# A nanobody interface with a protein adenylyltransferase

The starting design is a 119-residue nanobody (VHH) that cannot be placed with confidence anywhere on its target, a protein adenylyltransferase. All structures and binding effects described here are computed, and only experiments could confirm them.

Target sequence: MRKKNTMVERESSSKIFQKLADYLLIDETKEKSIIRACKKNDIYFLGLFGSYARGEQKEDRDVDFLASFNRRKSLLDLVRIERDLSEILGIKVDLVTEKSISTYLIERIKSEVKPIYHEG

Starting nanobody: EVQLVESGGGVVQPGGSLRLSCAASGFTERPILMYWYRQAAGIERELIASIQSGGDTHYVDSVKGRFTISRDNSENTMYLQMNSLRAEDTGLYYCAAFNIRDGEAVDYWGQGTLVTVSS

Structure prediction before any mutation:
């Protein structure tokens, strides 16, 4: 058994993915599609928060994501991205960005966010 | 190691201007958010402005139109231009960054720079 093979997983930890399957019932194909959508749409960070991150999703059907972008996005871009992510997951996505963040929401997000994709 | 260092604070008369700087170093992962907080004596810290790496900004109402947050793309430096200063803007101003390290949420804070607005 080779010791070197275990180091690859630690080197990629700067792009840590907490698997969506730990929080959602999705397969590997959907997870890969989410990551591809992040890269296509200039997302350098995608984090899960809200009821799904807390394990309380029976009361809240929408999936809340925080997204940070490398480039400016128009409102139409954000609507399209939100729709695309929803179609991949089969669950309605509410996409939150800095434009929609209040002081109150920032603190809540920081306490519960689970990173899904981080470009590094 | 990650380090945020503020500068540019000082004493200024009402109606005056100051420009605060935040020099950031040691990041191995790009911060998700960078922002300024302020703290007046006896009051909790309050977020006043934030900026994403893509240039999008946010301001609380009390500073909107008077303060401008910006970032130098070629440097790891964030700025806060403060115009039309009022006595109530007096306080300790912190640079902050929110990021993910080893799968956990992490806040980084500078030590603060003091702004005093008095005649």
């Amino acid at each position: 058994m080779r010791k070197k093979n275990t180091m690859v997983e630690r080197e990629s930890s700067s792009k840590i993915f907490q698997k969506l399957a730990d929080y959602l019932l999705i397969d590997e194909t959907k997870e890969k599609s989410i990551i591809r959508a992040c890269k296509k749409n200039d997302i350098y960070f995608l984090g899960l928060f809200g009821s799904y991150a807390r394990g309380e999703q029976k009361e809240d059907r929408d999936v809340d994501f925080l997204a940070s972008f490398n480039r400016r996005k128009s409102l139409l871009d954000l609507v399209r991205i939100e729709r695309d992510l929803s179609e991949i997951l089969g669950i309605k996505v509410d996409l939150v960005t800095e434009k929609s963040i209040s002081t109150y929401l920032i603190e809540r997000i920081k306490s519960e966010v689970k990173p899904i994709y981080h470009e590094g | 190691e990650v380090q945020l260092v503020e500068s540019g604070g000082g004493v200024v008369q009402p109606g005056g201007s100051l420009r605060l700087s935040c020099a950031a170093s040691g990041f191995t992962e790009r911060p998700i958010l960078m922002y300024w907080y302020r703290q007046a004596a006896g009051i909790e810290r309050e977020l006043i402005a934030s900026i994403q790496s893509g240039g999008d900004t946010h301001y609380v109402d009390s500073v909107k139109g008077r303060f401008t947050i910006s970032r130098d793309n070629s440097e790891n430096t964030m700025y806060l231009q403060m115009n039309s200063l009022r006595a109530e803007d007096t306080g300790l101003y912190y640079c902050a960054a929110f990021n993910i390290r080893d799968g956990e949420a992490v806040d980084y804070w500078g030590q603060g720079t003091l702004v005093t607005v008095s005649s």

Numbering runs sequentially along each chain, without an antibody scheme. Every change is in the binder, and each variant is compared with the parent sequence, the best design up to that point.

## CDR1 and its neighboring loops

E29S/L33G is far superior by the score and becomes the parent sequence. The nanobody now takes a defined position, with its S29 grazing target Y44, H118 and G120 and its G33 making no lasting contact. Smaller side chains may remove an obstacle to docking, although neither change can be credited separately.

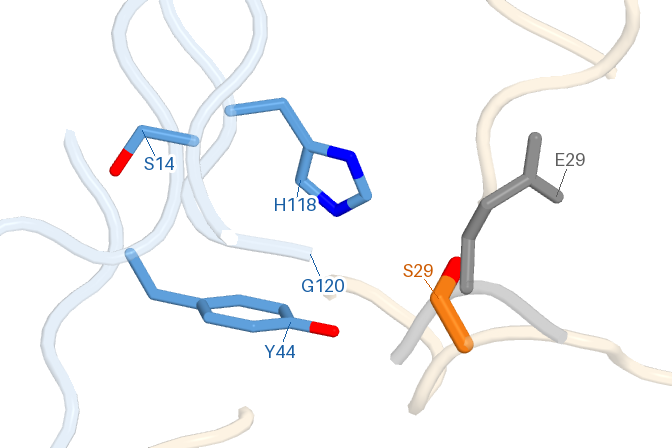
E29S near target S14, Y44, H118 and G120, with the old side chain gray, the new one orange and target residues blue. In every panel, a dashed line is a polar contact in that particular model; only those that persist from model to model count as bonds in the text.

R30G/D107E is predicted to be strongly deleterious. In the parent, binder R30 lies against target Y44 and hydrogen-bonds to Y44 and N70, while binder D107 forms a salt bridge with target K110. The variant has no reliable placement, and either change could be responsible.

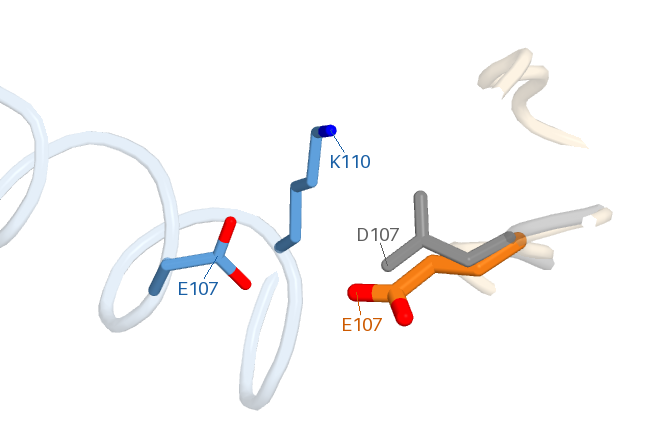
D107E overlaid on the parent's pose, with target E107 and K110.

R30I/S53R is predicted to strengthen binding and is carried forward. Binder I30 trades the arginine's contacts for a backbone hydrogen bond to target H118 and contact with G120. At binder position 53, serine's bonds to target S68 and F69 give way to arginine's bonds to Y44 and N70 and a salt bridge with E119. An arginine in CDR2 thus appears to take over from one in CDR1. Binder I32, Q52 and H58 also gain hydrogen bonds.

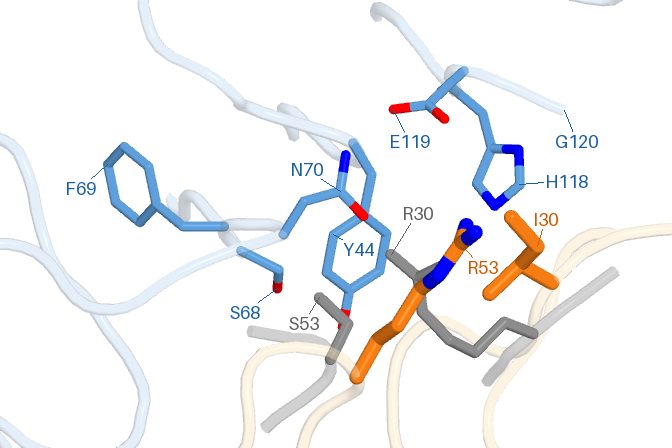
S53R and R30I with target Y44, S68, F69, N70, H118, E119 and G120.

S29N/Q52F is inferior to this new parent by the score. Binder N29 rests against target G120, and F52 exchanges glutamine's hydrogen bond to target S68 for contact with E98, I101 and I106. Target E98 loses its bond to binder Y35 and lies near the like charge of binder D56, which may outweigh the added packing.

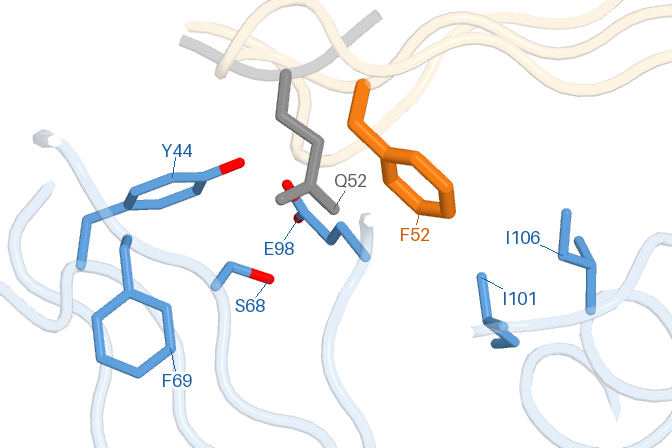
Q52F with target S68, E98, I101 and I106.

I32L is predicted to weaken binding sharply. Leucine still touches target F45 and also lies against Y44, but the backbone hydrogen bond to Y44 disappears, as do polar contacts from binder Q52, R53 and D56. Since the two side chains are isomers, the fit against this target strand probably depends on where they branch.

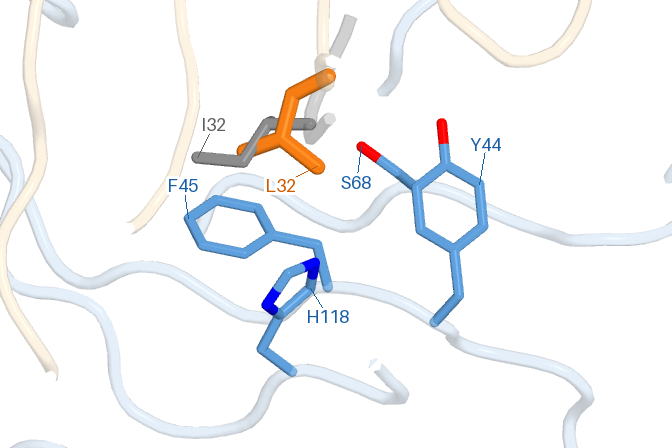
I32L beside target Y44, F45, S68 and H118.

## CDR2 and the target's polar surface

H58D is far inferior by the score. Binder H58 hydrogen-bonds to the backbone of target I101 and leans on I106, whereas aspartate engages target T103 in a shifted pose. Aspartate normally cannot donate a side-chain hydrogen bond, a plausible handicap beside backbone carbonyls.

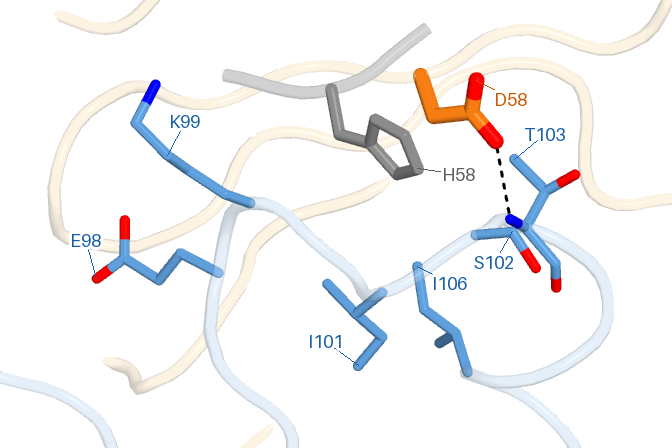
H58D with target I101, T103 and I106.

R53A/G54D is predicted to be deleterious. Binder A53 still touches target Y44 but lacks arginine's hydrogen bonds and its salt bridge with target E119. Binder D54 meets target N70 and R71, giving up glycine's backbone-to-backbone bond with target F69. Either loss could account for the result.

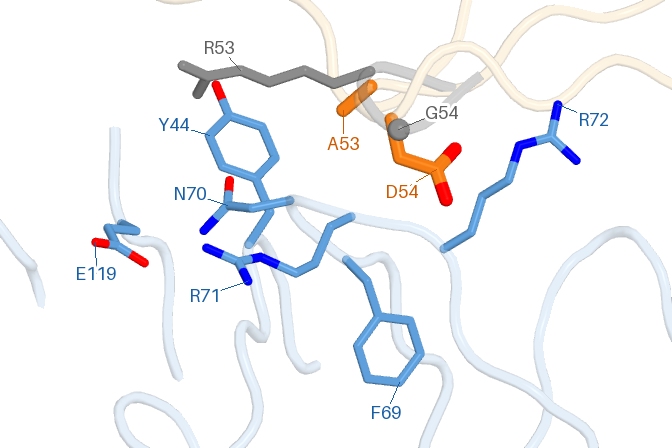
G54D and R53A with target Y44, F69, N70, R71 and E119.

## CDR3 and the flanks of CDR2

F98D is predicted to weaken binding greatly. The ring of binder F98 covers target K110 and V113, and with aspartate no dependable pose remains. A nearby lysine need not favor an acid: the useful contact here is probably with its hydrocarbon stem.

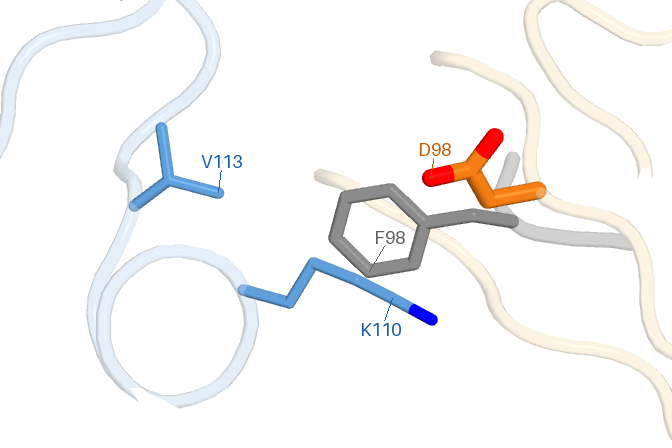
F98D overlaid on the parent's pose, with target K110 and V113.

By the score, S50R/G103L is far inferior. Where binder S50 only brushes target E98, arginine bonds to the backbones of E98 and I101. Binder L103 contacts target I16 but loses glycine's backbone bond to target Q18. Binder Y35 and L47 also lose packing, suggesting that the larger residues disturb the surrounding fit.

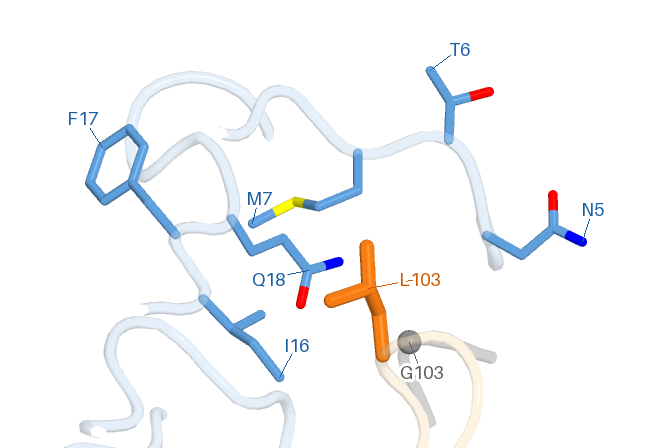
G103L near target I16, F17 and Q18.

D56N/Y59A is predicted to be highly deleterious. Neutral binder N56 stays against target K99 but cannot keep the salt bridge, and binder Y35 and Q52 lose hydrogen bonds. Binder position 59 hardly reaches target T103 with either residue. The lost charge is a likely cause, although tyrosine could also support the nanobody's fold.

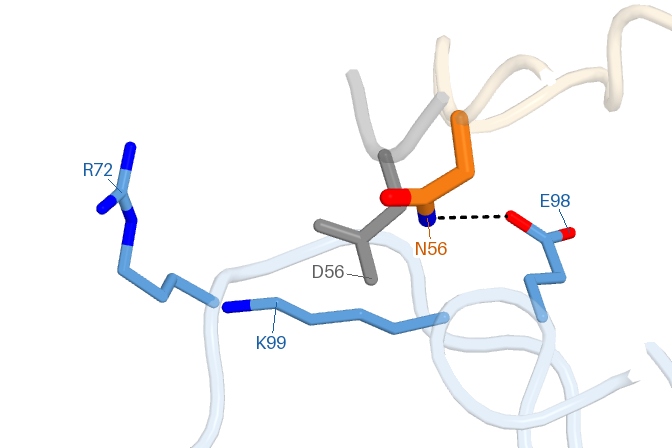
D56N with target R72, E98 and K99.

## The surface around target E98

I30A/Q52F is predicted to weaken binding. Binder A30 loses isoleucine's contacts with target H118 and G120, while F52 again settles against target E98, I101 and I106. The pose shifts, and target E98 once more parts from binder Y35 and sits near binder D56, a potentially repulsive pairing.

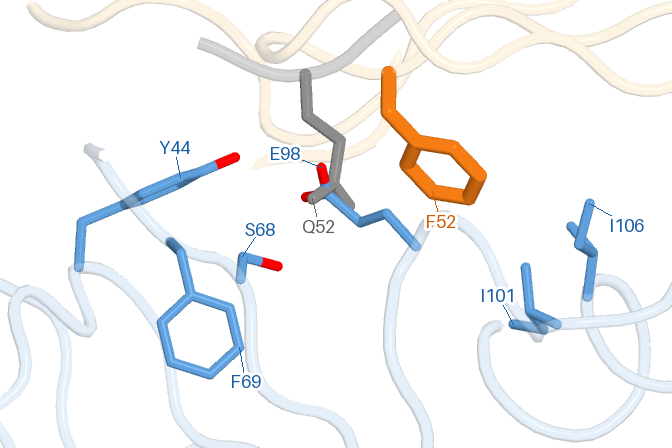
Q52F in the I30A/Q52F variant, with target S68, E98, I101 and I106.

Q52H alone is far inferior by the score. Histidine touches target E98 in place of bonding to S68, the nanobody shifts, and binder I32 and Y35 lose their hydrogen bonds to target Y44 and E98, respectively. Polarity seems insufficient here without glutamine's flexible shape.

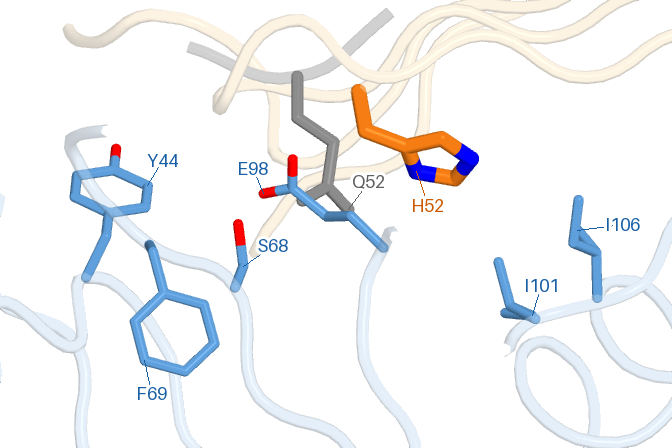
Q52H with target Y44, S68 and E98.

For Q52F/F98L, the predicted effect is deleterious. Binder F52 makes the same exchange of contacts as before, and L98 only skims target K110 and V113. Every ring tried at position 52 coincides with separation of binder Y35 from target E98, suggesting a shared cause, although Q52F is never tested alone.

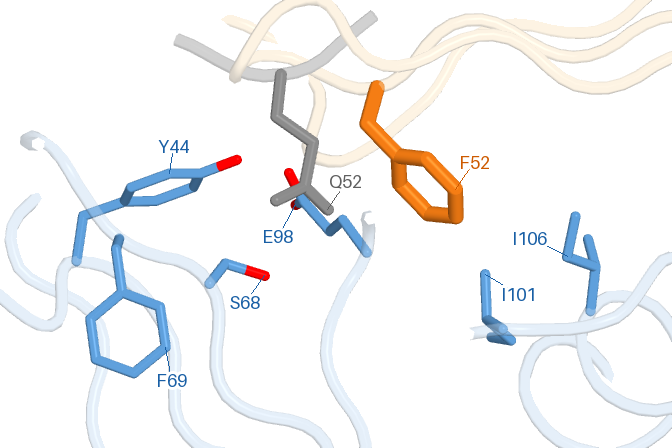
Q52F in the Q52F/F98L variant, with target S68, E98, I101 and I106.

D56A is predicted to weaken binding substantially. Alanine touches target E98 instead of pairing with K99, the pose moves, and binder I32 and Y35 lose hydrogen bonds. Together with the D56N variant, this single change supports a role for negative charge at position 56.

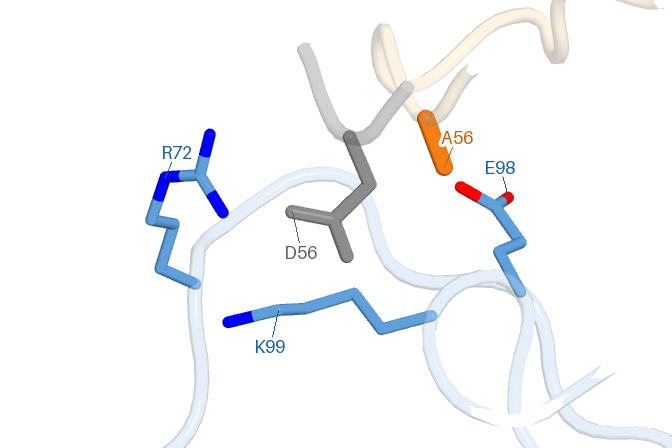
D56A beside target R72, E98 and K99.

I30N/G54Y is far inferior by the score. The backbone bond from binder position 30 switches from target H118 to Y44. Binder Y54 reaches target R71, R72 and E98 but forfeits glycine's backbone pairing with F69, and binder I32 and Y35 again lose bonds. Both replacements of G54 break that pairing, so the loop may need glycine, though each comes with a second change.

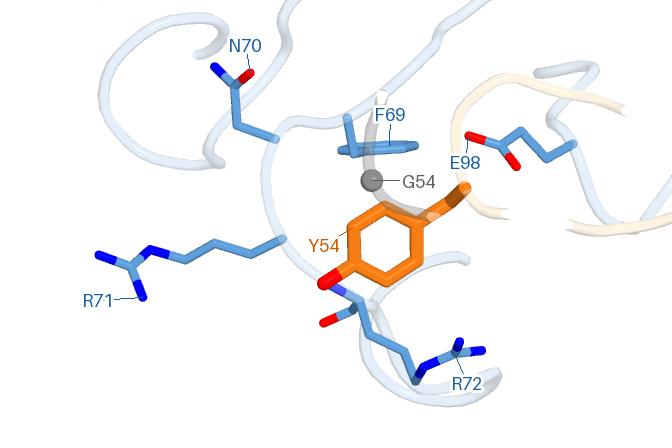
G54Y with target F69, N70, R71, R72 and E98.

H58N is predicted to be beneficial and is kept. Asparagine preserves histidine's bond to the backbone of target I101 and its contact with I106, and adds a bond to the backbone of target E98. Binder I30 also gains contact with target Y44. Unlike the similarly sized aspartate, asparagine can donate two side-chain hydrogen bonds, which may explain their opposite outcomes.

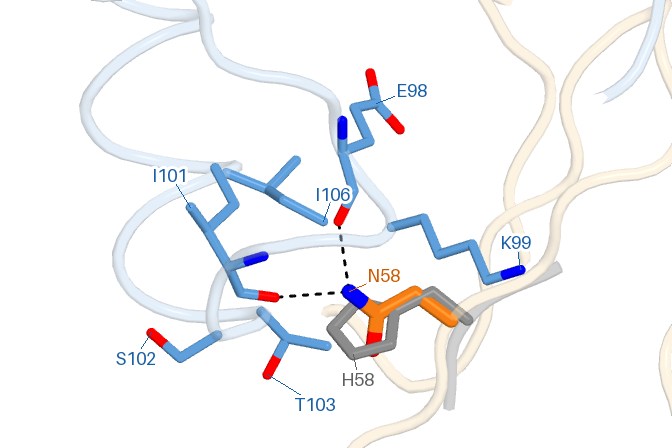
H58N with target E98, I101 and I106.

## The complete interface

The best design carries E29S/R30I/L33G/S53R/H58N. It is far superior to the start by the score, and its interface is predicted with confidence.

Final nanobody: EVQLVESGGGVVQPGGSLRLSCAASGFTSIPIGMYWYRQAAGIERELIASIQRGGDTNYVDSVKGRFTISRDNSENTMYLQMNSLRAEDTGLYYCAAFNIRDGEAVDYWGQGTLVTVSS

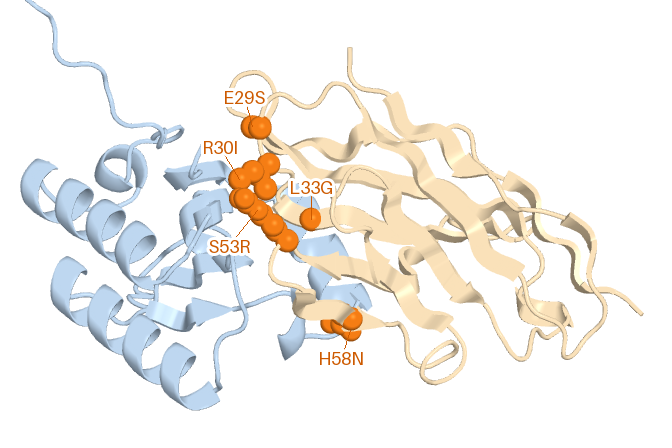
The final complex, with the target pale blue, the binder pale orange and side chains that differ from the start as orange spheres.

Against target Y44, F45 and H118, the predictions favor a CDR1 with isoleucines at 30 and 32, accompanied by small residues at 29 and 33. In CDR2 they favor precise polar partners: glutamine at 52 for target Y44, S68 and E98, arginine at 53 for N70 and E119, glycine at 54 for the F69 backbone, aspartate at 56 for R72 and K99, and asparagine at 58 for the E98 and I101 backbones. The preferences at 29, 30, 33, 53 and 54 rest on paired changes.

In CDR3, the favored design sets binder F98 against target K110 and V113 and pairs binder D107 with K110. Binder Y35, Y37 and L47 contact the target's helical residues, and binder I100 lies against target F17, F45, P115 and H118, although these four positions are not varied.

The predictions disfavor rings at binder position 52, leucine at 32, a neutral residue at 56, and aspartate at 58 or 98. More broadly, they favor preserving the bonds from binder I32 to target Y44 and from binder Y35 to target E98 over adding contacts at their expense.